The target is a bacterial sulfotransferase family protein.

Target sequence: MLKINRGKNKIFCIGRNKTGTTSLEQALKEFGYKLGNQKEAELLIKYYKDYNWKPIIRYCKKYEAFQDVPFSWPYTWLILHQHFPNAKFILTYREEEAWYKSLTSFHSKLFADGNRIPNKEDLQNAMYRYKGFMWEANRVNYKTPENDPYNKTLLITHYKRHNEDILHYFKGSQDFLALDISQPNSYHQLCEFLEKKPLHETFPHLNKTNS

Starting binder sequence: LEEKKKELREMISEVLKEAEEFAKKHGIKSEEALDRAFEKLREALWEGSVELIKEIVEELRRE

This is the structural model for those sequences.
């Protein structure tokens, strides 16, 4: 019984960042799922760097819905499926050029004053979570040259590879949803997948402007 | 169909476990061994070949 119910109430959002995960997270919160803790999850990077999955899996047992670090990162989705075979998995995605522009614009504003794409030194000196966290995250996540951490060809290749591997792996699964949040019916697709009555016409944060 | 999905998951778990044991046996970092195992698994999964996954396990055990 317990073996066949592993992950039954877990929802893993495994899309790359900048694909609408904030809107998805808010919807999951409104449906009453126990969300992961962002700070706690980001500090799991020290285990992810060594592929030490046990503490990460232990973290997952405390919560029900997960997104971003380290769930959007390479291979985590495959490990999670082995440990939580009855979980639901959601791949948020967008067109790769739009994804690259969104990612680099966002990181430019945060780590390079909006004037340029961040370099190695910018990421090493950034004070996010702790000094150097963003450099570490870049290294484990994108596998780009150190002197060109946002190399467009490599980032888009890795982005497409991530999405394509997941789509292929979960093909035909009833416990998997690929979701383009920008589409008009995406909120209702989510609701149908989760077997939840819609609370809104669209995602709660589609008009998001956090000024 | 569910039987084949279960077999696939078990074989994937076996590869990952054997890669960690390989790293321990040879005194290399677990992430190094697992990176290589992930790349081989990716290729096998795209080919849809349980046989390729079994070969990965056998190679790790022999060496």
């Amino acid at each position: 019984m317990l073996k066949i119910n592993r992950g039954k109430n877990k929802i893993f959002c495994i899309g790359r960042n900048k694909t609408g995960t904030t809107s998805l997270e808010q919807a999951l919160k409104e449906f009453g799922y126990k969300l992961g803790n962002q700070k706690e999850a980001e500090l799991l990077i020290k285990y992810y760097k060594d592929y030490n999955w046990k503490p990460i899996i232990r973290y997952c047992k405390k919560y029900e819905a997960f997104q971003d670090v380290p769930f959007s990162w390479p291979y985590t989705w495959l490990i999670l499926h082995q440990h939580f075979p009855n979980a639901k998995f959601i791949l948020t995605y967008r067109e790769e050029e739009a994804w690259y522009k969104s990612l680099t614009s966002f990181h430019s504003k945060l780590f390079a004053d909006g004037n340029r794409i961040p370099n190695k030194e910018d990421l090493q000196n950034a004070m996010y979570r702790y000094k150097g966290f963003m450099w570490e995250a870049n290294r484990v996540n994108y596998k780009t040259p150190e002197n060109d951490p946002y190399n467009k060809t490599l980032l888009i290749t890795h982005y497409k590879r991530h999405n394509e591997d997941i789509l292929h792996y979960f093909k035909g699964s009833q416990d998997f949803l690929a979701l383009d949040i920008s589409q008009p019916n995406s909120y209702h697709q989510l609701c149908e997948f989760l077997e939840k009555k819609p609370l809104h016409e669209t995602f709660p944060h589609l008009n998001k402007t956090n000024s | 169909l569910e039987e084949k999905k279960k077999e696939l998951r078990e074989m994937i778990s076996e590869v990952l476990k054997e890669a960690e044991e390989f790293a321990k046996k040879h005194g290399i970092k677990s992430e190094e061994a697992l990176d290589r195992a992930f790349e081989k698994l990716r290729e096998a999964l795209w080919e849809g070949s349980v046989e390729l996954i079994k070969e990965i396990v056998e190679e790790l055990r022999r060496e």

All structures here are modeled, so every effect on binding is a prediction rather than a measurement.

## Phe38Lys + Glu39Asn

The reference, meaning the best design so far, is initially the starting binder. On its second helix, Phe38 packs against target Tyr51, Trp53, Tyr75, Leu78 and Ile79, while Glu39 hydrogen-bonds to target Tyr75 and forms a salt bridge with Arg161. Does Phe38Lys + Glu39Asn leave binding intact?

No, predicted binding is severely impaired, and no reliable pose emerges. Putting a charge in a hydrophobic patch and removing a salt bridge could each be responsible.

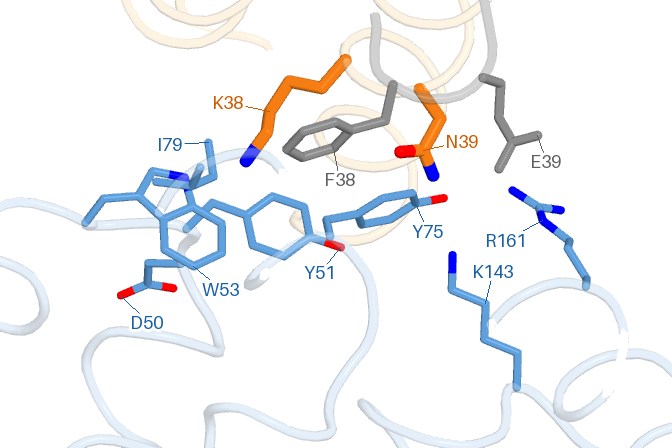
Phe38Lys + Glu39Asn, laid onto the reference pose near target Tyr51, Tyr75 and Arg161, with old side chains gray, new ones orange and target residues blue. The close-ups each come from a single predicted structure, whose polar contacts are dashed; a bond that most other predictions lack is treated as absent in the text.

## Glu31Leu

Binder Glu31, on the second helix, rests against target Asp50 and Tyr51. Does Glu31Leu clear the bar set by the reference?

Yes, the prediction far surpasses it, and this variant becomes the reference. Leu31 packs on target Tyr51, probably relieving repulsion from Asp50 while offering the ring a nonpolar partner. Elsewhere, binder Glu20 gains target Trp53, and binder Leu41 and Leu45 reach target Leu78, although Phe38 loses some packing.

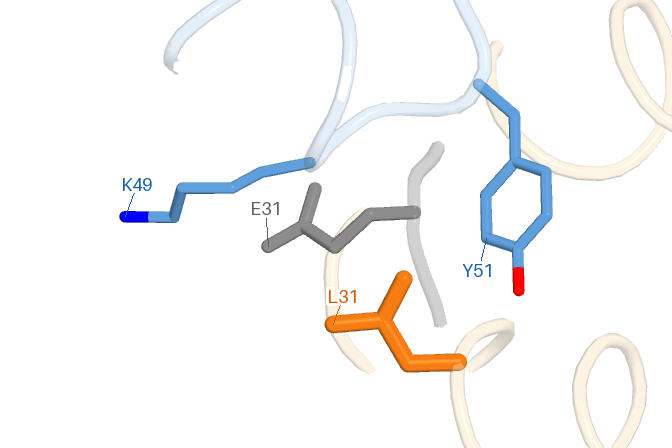
Glu31Leu near target Lys49 and Tyr51, with the old binder laid onto the new pose.

## Phe38Val

Binder Phe38 now lies against target Tyr51 and Tyr75. What is the verdict on Phe38Val?

It is predicted to be highly detrimental, with no dependable placement on the target. Hydrophobicity alone seems insufficient, since valine lacks the reach and flat face of a phenyl ring.

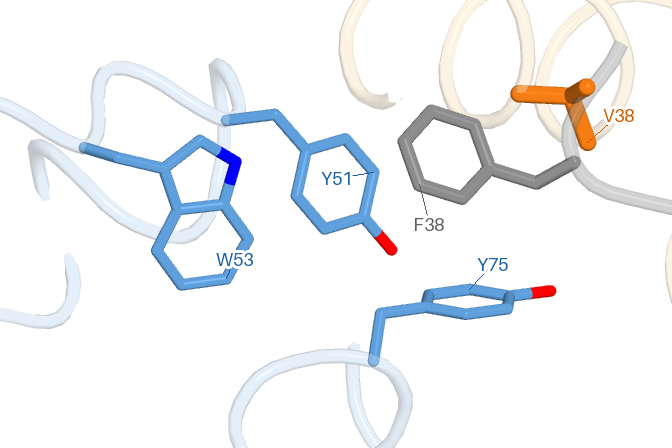
Phe38Val near target Tyr51, Trp53 and Tyr75.

## Arg9Lys + Glu47Lys

Arg9, on the binder's first helix, grazes target His81, Gln82, Pro85 and Tyr169; Glu47, on the second, has no lasting contact. Is Arg9Lys + Glu47Lys one to keep, cut or shrug at?

Shrug: predicted binding is flat, and the reference stays. Lys9 brushes much the same surface and Lys47 remains uninvolved, so little appears to be gained or lost.

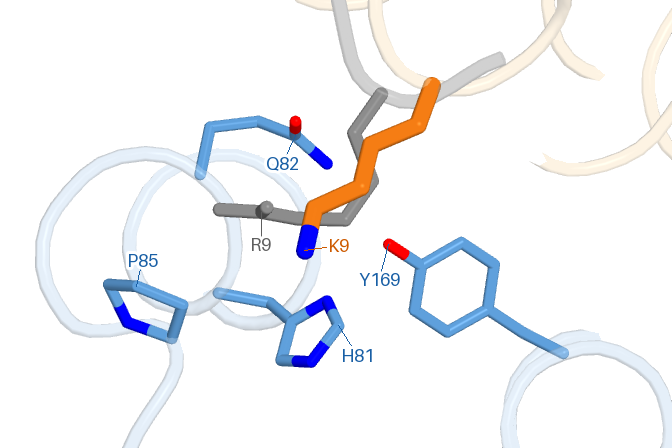
Arg9Lys near target His81, Gln82, Pro85 and Tyr169.

## Glu20Pro + Leu41Ala

Glu20, on the binder's first helix, packs on target Trp53, and Leu41, on the second, meets target Leu78. Which should bind more tightly, Glu20Pro + Leu41Ala or the reference?

The reference, by a wide predicted margin; the variant finds no convincing pose. Proline may distort the helix and alanine may leave a hydrophobic gap, but their effects cannot be separated.

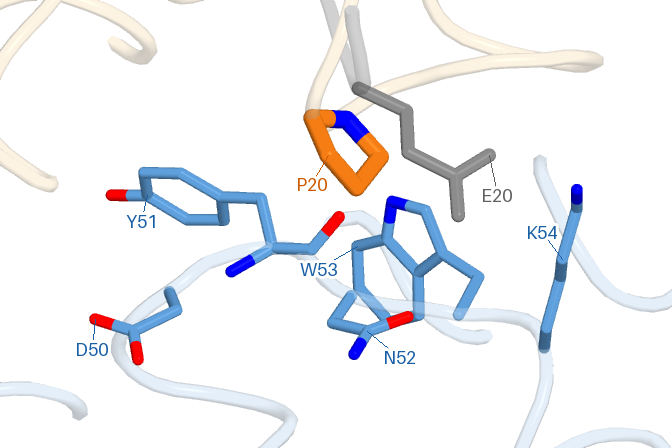
Glu20Pro near target Tyr51, Asn52 and Trp53.

## Arg42Ala + Trp46Phe

Along the binder's second helix, Arg42 forms a salt bridge with target Asp165, despite lying near the positive Arg161. Trp46 hydrogen-bonds to the same aspartate and packs on target Glu164 and His168. Does binding survive Arg42Ala + Trp46Phe?

No, it is predicted to suffer heavily, and the pose becomes uncertain. Neither new side chain can hydrogen-bond, so the pair plausibly leaves target Asp165 without its partners.

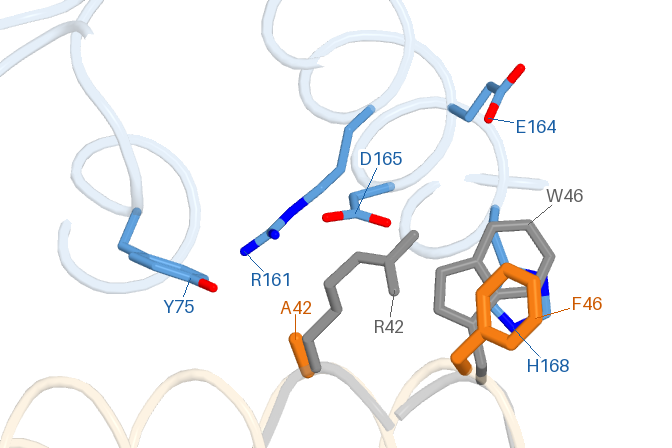
Arg42Ala + Trp46Phe, laid onto the reference pose near target Arg161, Asp165 and His168.

## Glu39Trp

Binder Glu39 makes salt bridges with target Lys143 and Arg161. Is Glu39Trp at least as good as the reference?

No, it falls far short in the prediction, with no trustworthy pose. A bulky, neutral ring is probably a poor match for two positive charges.

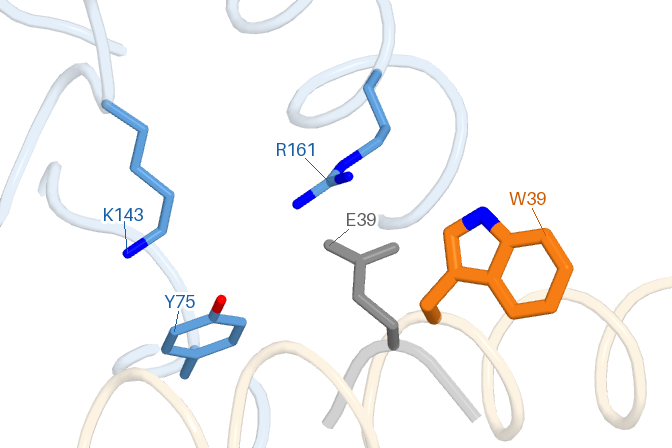
Glu39Trp near target Tyr75, Lys143 and Arg161.

## Glu20Gln + Leu34Ala

Binder Glu20 touches target Trp53, while Leu34, on the second helix, packs on target Tyr51. How should we judge Glu20Gln + Leu34Ala?

As strongly detrimental to predicted binding. Both new residues touch target Tyr51, while binder Leu31 leaves that ring for target Val140. Poorer coverage of Tyr51 could explain the drop, though neither substitution is tested alone.

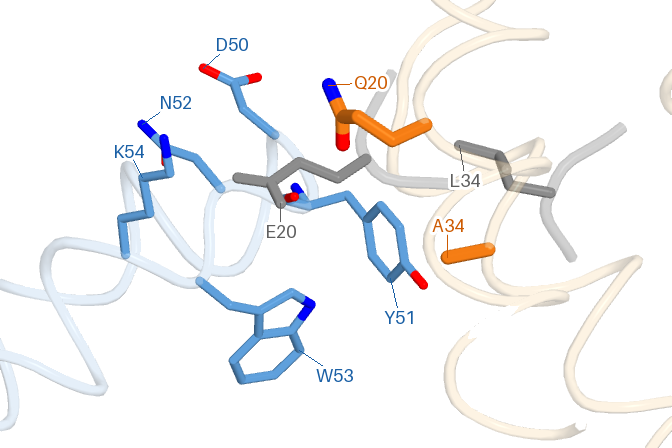
Glu20Gln + Leu34Ala near target Asp50, Tyr51 and Trp53.

## Ala19Leu + Glu39Asp

Ala19, on the binder's first helix, has no regular target partner, whereas Glu39 pairs with target Lys143 and Arg161. What is the call on Ala19Leu + Glu39Asp: keep, cut or indifferent?

Cut, because predicted binding worsens. Leu19 stays out of contact, and Asp39 hydrogen-bonds to target Tyr75 but makes neither salt bridge. Aspartate may be too short despite its matching charge, although Leu19 could also contribute.

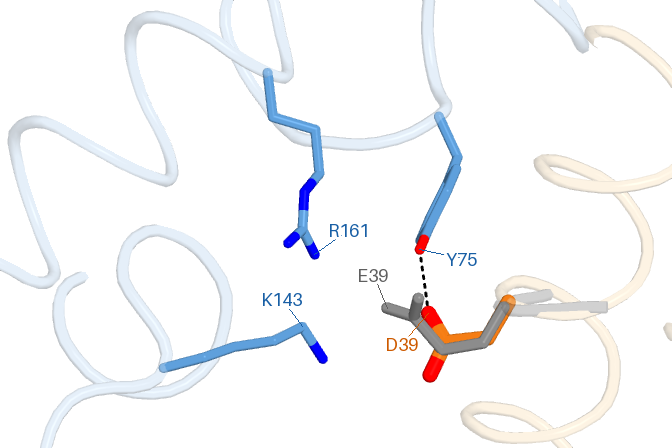
Glu39Asp near target Tyr75, Lys143 and Arg161.

## Phe38Tyr

Binder Phe38 presents its ring to target Tyr51 and Tyr75. Between Phe38Tyr and the reference, which is expected to bind more tightly?

The reference is. Tyr38 hydrogen-bonds to target Asp165 and packs on Tyr75, Trp77 and Leu78, but leaves Tyr51; binder Leu31 and Leu41 also lose their packing. The hydroxyl seems to shift the interface at a cost that new hydrogen bonds do not repay.

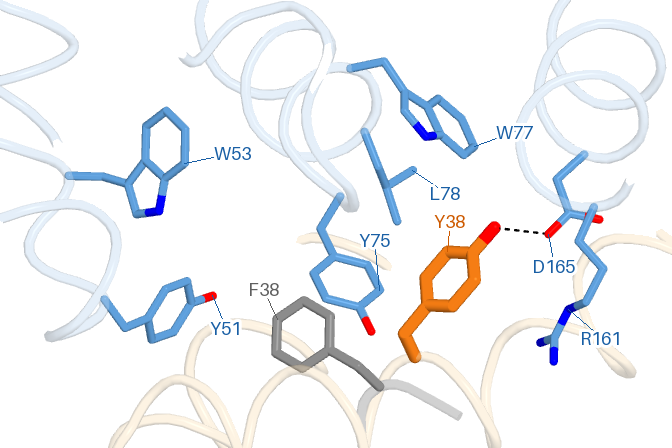
Phe38Tyr near target Tyr51, Tyr75, Trp77 and Asp165.

## Leu16Thr + Glu39Asp

Leu16, on the binder's first helix, packs against target Ile79 and Gln82, and Glu39 engages target Lys143 and Arg161. Does Leu16Thr + Glu39Asp preserve binding?

No, modeled binding drops sharply. Thr16 retains only target Ile79, and Asp39 merely skims target Tyr75, again without salt bridges. The loss exceeds that of the earlier Asp39 variant, suggesting that the smaller, more polar Thr16 adds a cost.

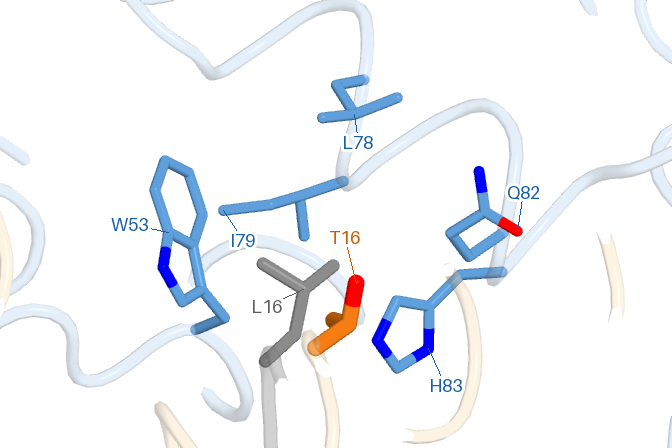
Leu16Thr near target Leu78, Ile79 and Gln82.

## Arg9Phe + Ala23Arg

On the binder's first helix, Arg9 only brushes the target around His81 and Pro85, and Ala23 lightly touches target Asp50 and Tyr51. Does Arg9Phe + Ala23Arg measure up to the reference?

Yes, it is predicted to surpass it, and becomes the new reference. Phe9 packs on target His81, Gln82 and Pro85, while Arg23 hydrogen-bonds to target Asn52. Backbone hydrogen bonds also link binder Phe9 and Ser13 with target Gln82. Two glancing contacts become fuller ones, and either or both may account for the gain.

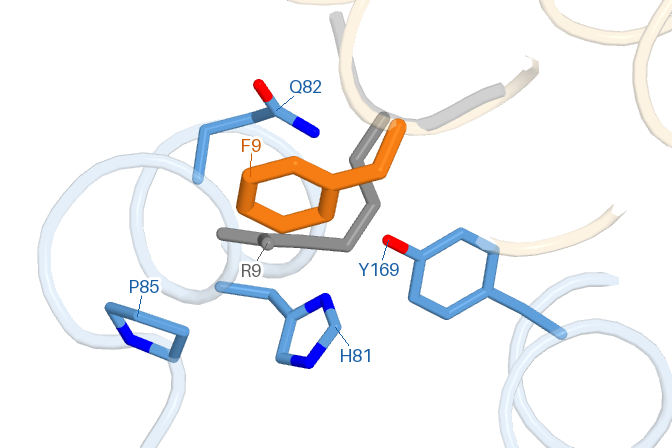
Arg9Phe near target His81, Gln82 and Pro85.

## Ile12Leu

Ile12, a turn along from Phe9 in the binder, packs on target Leu78 and Gln82. What is the verdict on Ile12Leu?

It is detrimental in the model. Leu12 keeps target Gln82 but loses Leu78, and binder Phe9 slips off target Pro85. The two side chains are the same size, so the position of the branch probably matters.

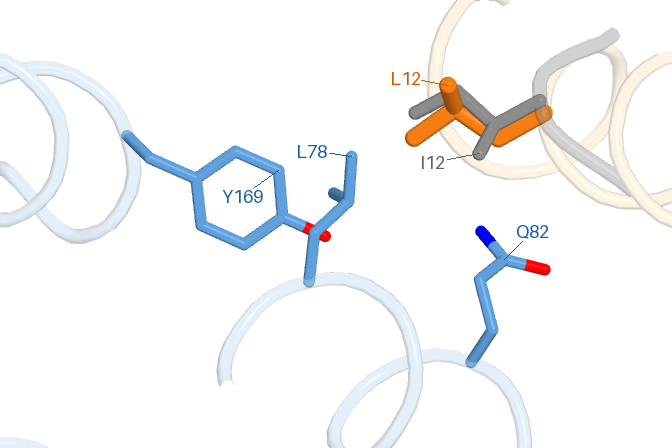
Ile12Leu near target Leu78, Gln82 and Tyr169.

## Asp35Ala + Phe38Tyr

Asp35, on the binder's second helix, hydrogen-bonds to target Tyr51 and forms a salt bridge with Lys143. Binder Phe38 currently packs on target Tyr51, Trp53, Tyr75 and Ile79. Should Asp35Ala + Phe38Tyr be kept or cut, or does it make no difference?

Cut it: predicted binding is much worse, with no credible pose. Tyr38 alone hurt the previous reference less, so losing Asp35's polar bonds likely compounds the damage.

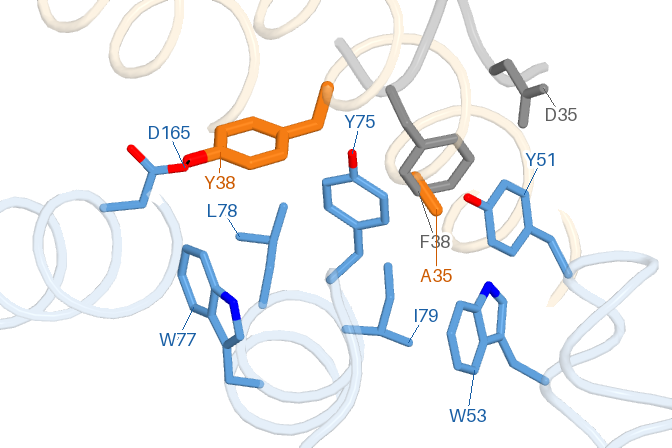
Asp35Ala + Phe38Tyr near target Tyr51, Trp53 and Tyr75.

## Lys40Arg

Lys40, on the binder's second helix, makes no persistent contact with the target. Which binds more tightly, Lys40Arg or the reference?

Neither; their predictions look equivalent, and the reference stands. Arg40 keeps the charge and also stays clear of the target, which presumably explains the tie.

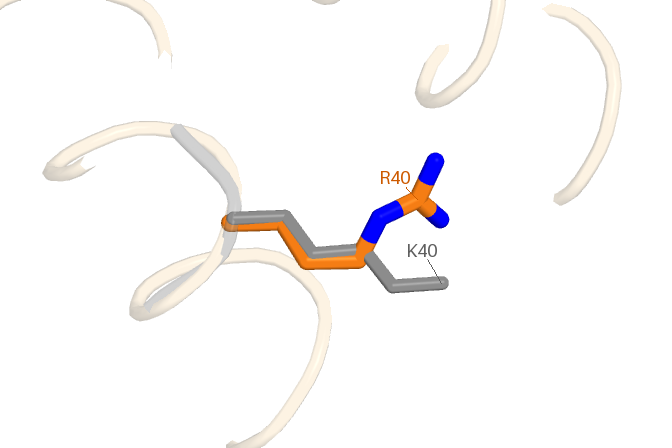
Lys40Arg, with no target residue close enough to be drawn.

## Ile12Asp + Trp46Leu

Binder Ile12 rests on target Leu78 and Gln82. Binder Trp46 packs on target Glu164, Asp165 and His168, hydrogen-bonding to the last two. Does Ile12Asp + Trp46Leu leave binding intact?

No, a large loss is predicted, and the binder has no clear pose. Aspartate would place a charge against target Leu78, and leucine lacks tryptophan's broad ring and hydrogen-bond donor; either could be enough.

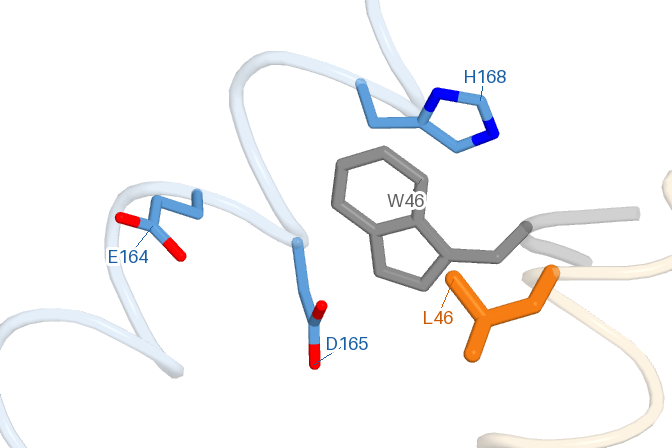
Trp46Leu near target Glu164, Asp165 and His168.

## What the target wants

The best design carries Arg9Phe + Ala23Arg + Glu31Leu. It has a confidently modeled interface and is predicted to bind far better than the starting binder.

Final binder sequence: LEEKKKELFEMISEVLKEAEEFRKKHGIKSLEALDRAFEKLREALWEGSVELIKEIVEELRRE

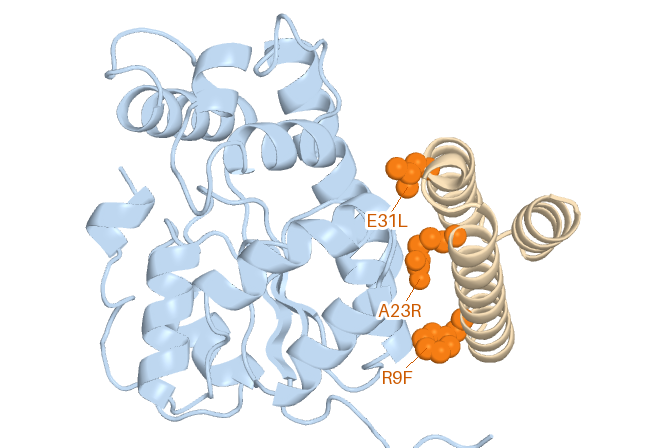
The final complex, with the target pale blue, the binder pale orange and the side chains that differ from the start as orange spheres.

The predictions favor a hydrophobic center, with binder Phe38 against target Tyr51, Trp53, Tyr75 and Ile79, and binder Ile12 against target Leu78. Binder leucines 16, 34, 41 and 45 surround them, although none is tested alone.

Around that center, the models favor acidic binder residues facing target Lys143 and Arg161: Asp35 and the longer Glu39. Binder Arg42 and Trp46 appear to matter as partners for target Asp165, on the evidence of paired substitutions. At the edges, the predictions prefer leucine at binder position 31 and, taken together, phenylalanine at 9 and arginine at 23.

They argue against an acid at binder position 31, beside target Asp50, and against shrinking or charging the hydrophobic center. Even the close replacements Phe38Tyr and Ile12Leu weaken predicted binding, while the swaps tried at binder positions 40 and 47, which lack steady target contacts, appear to matter little.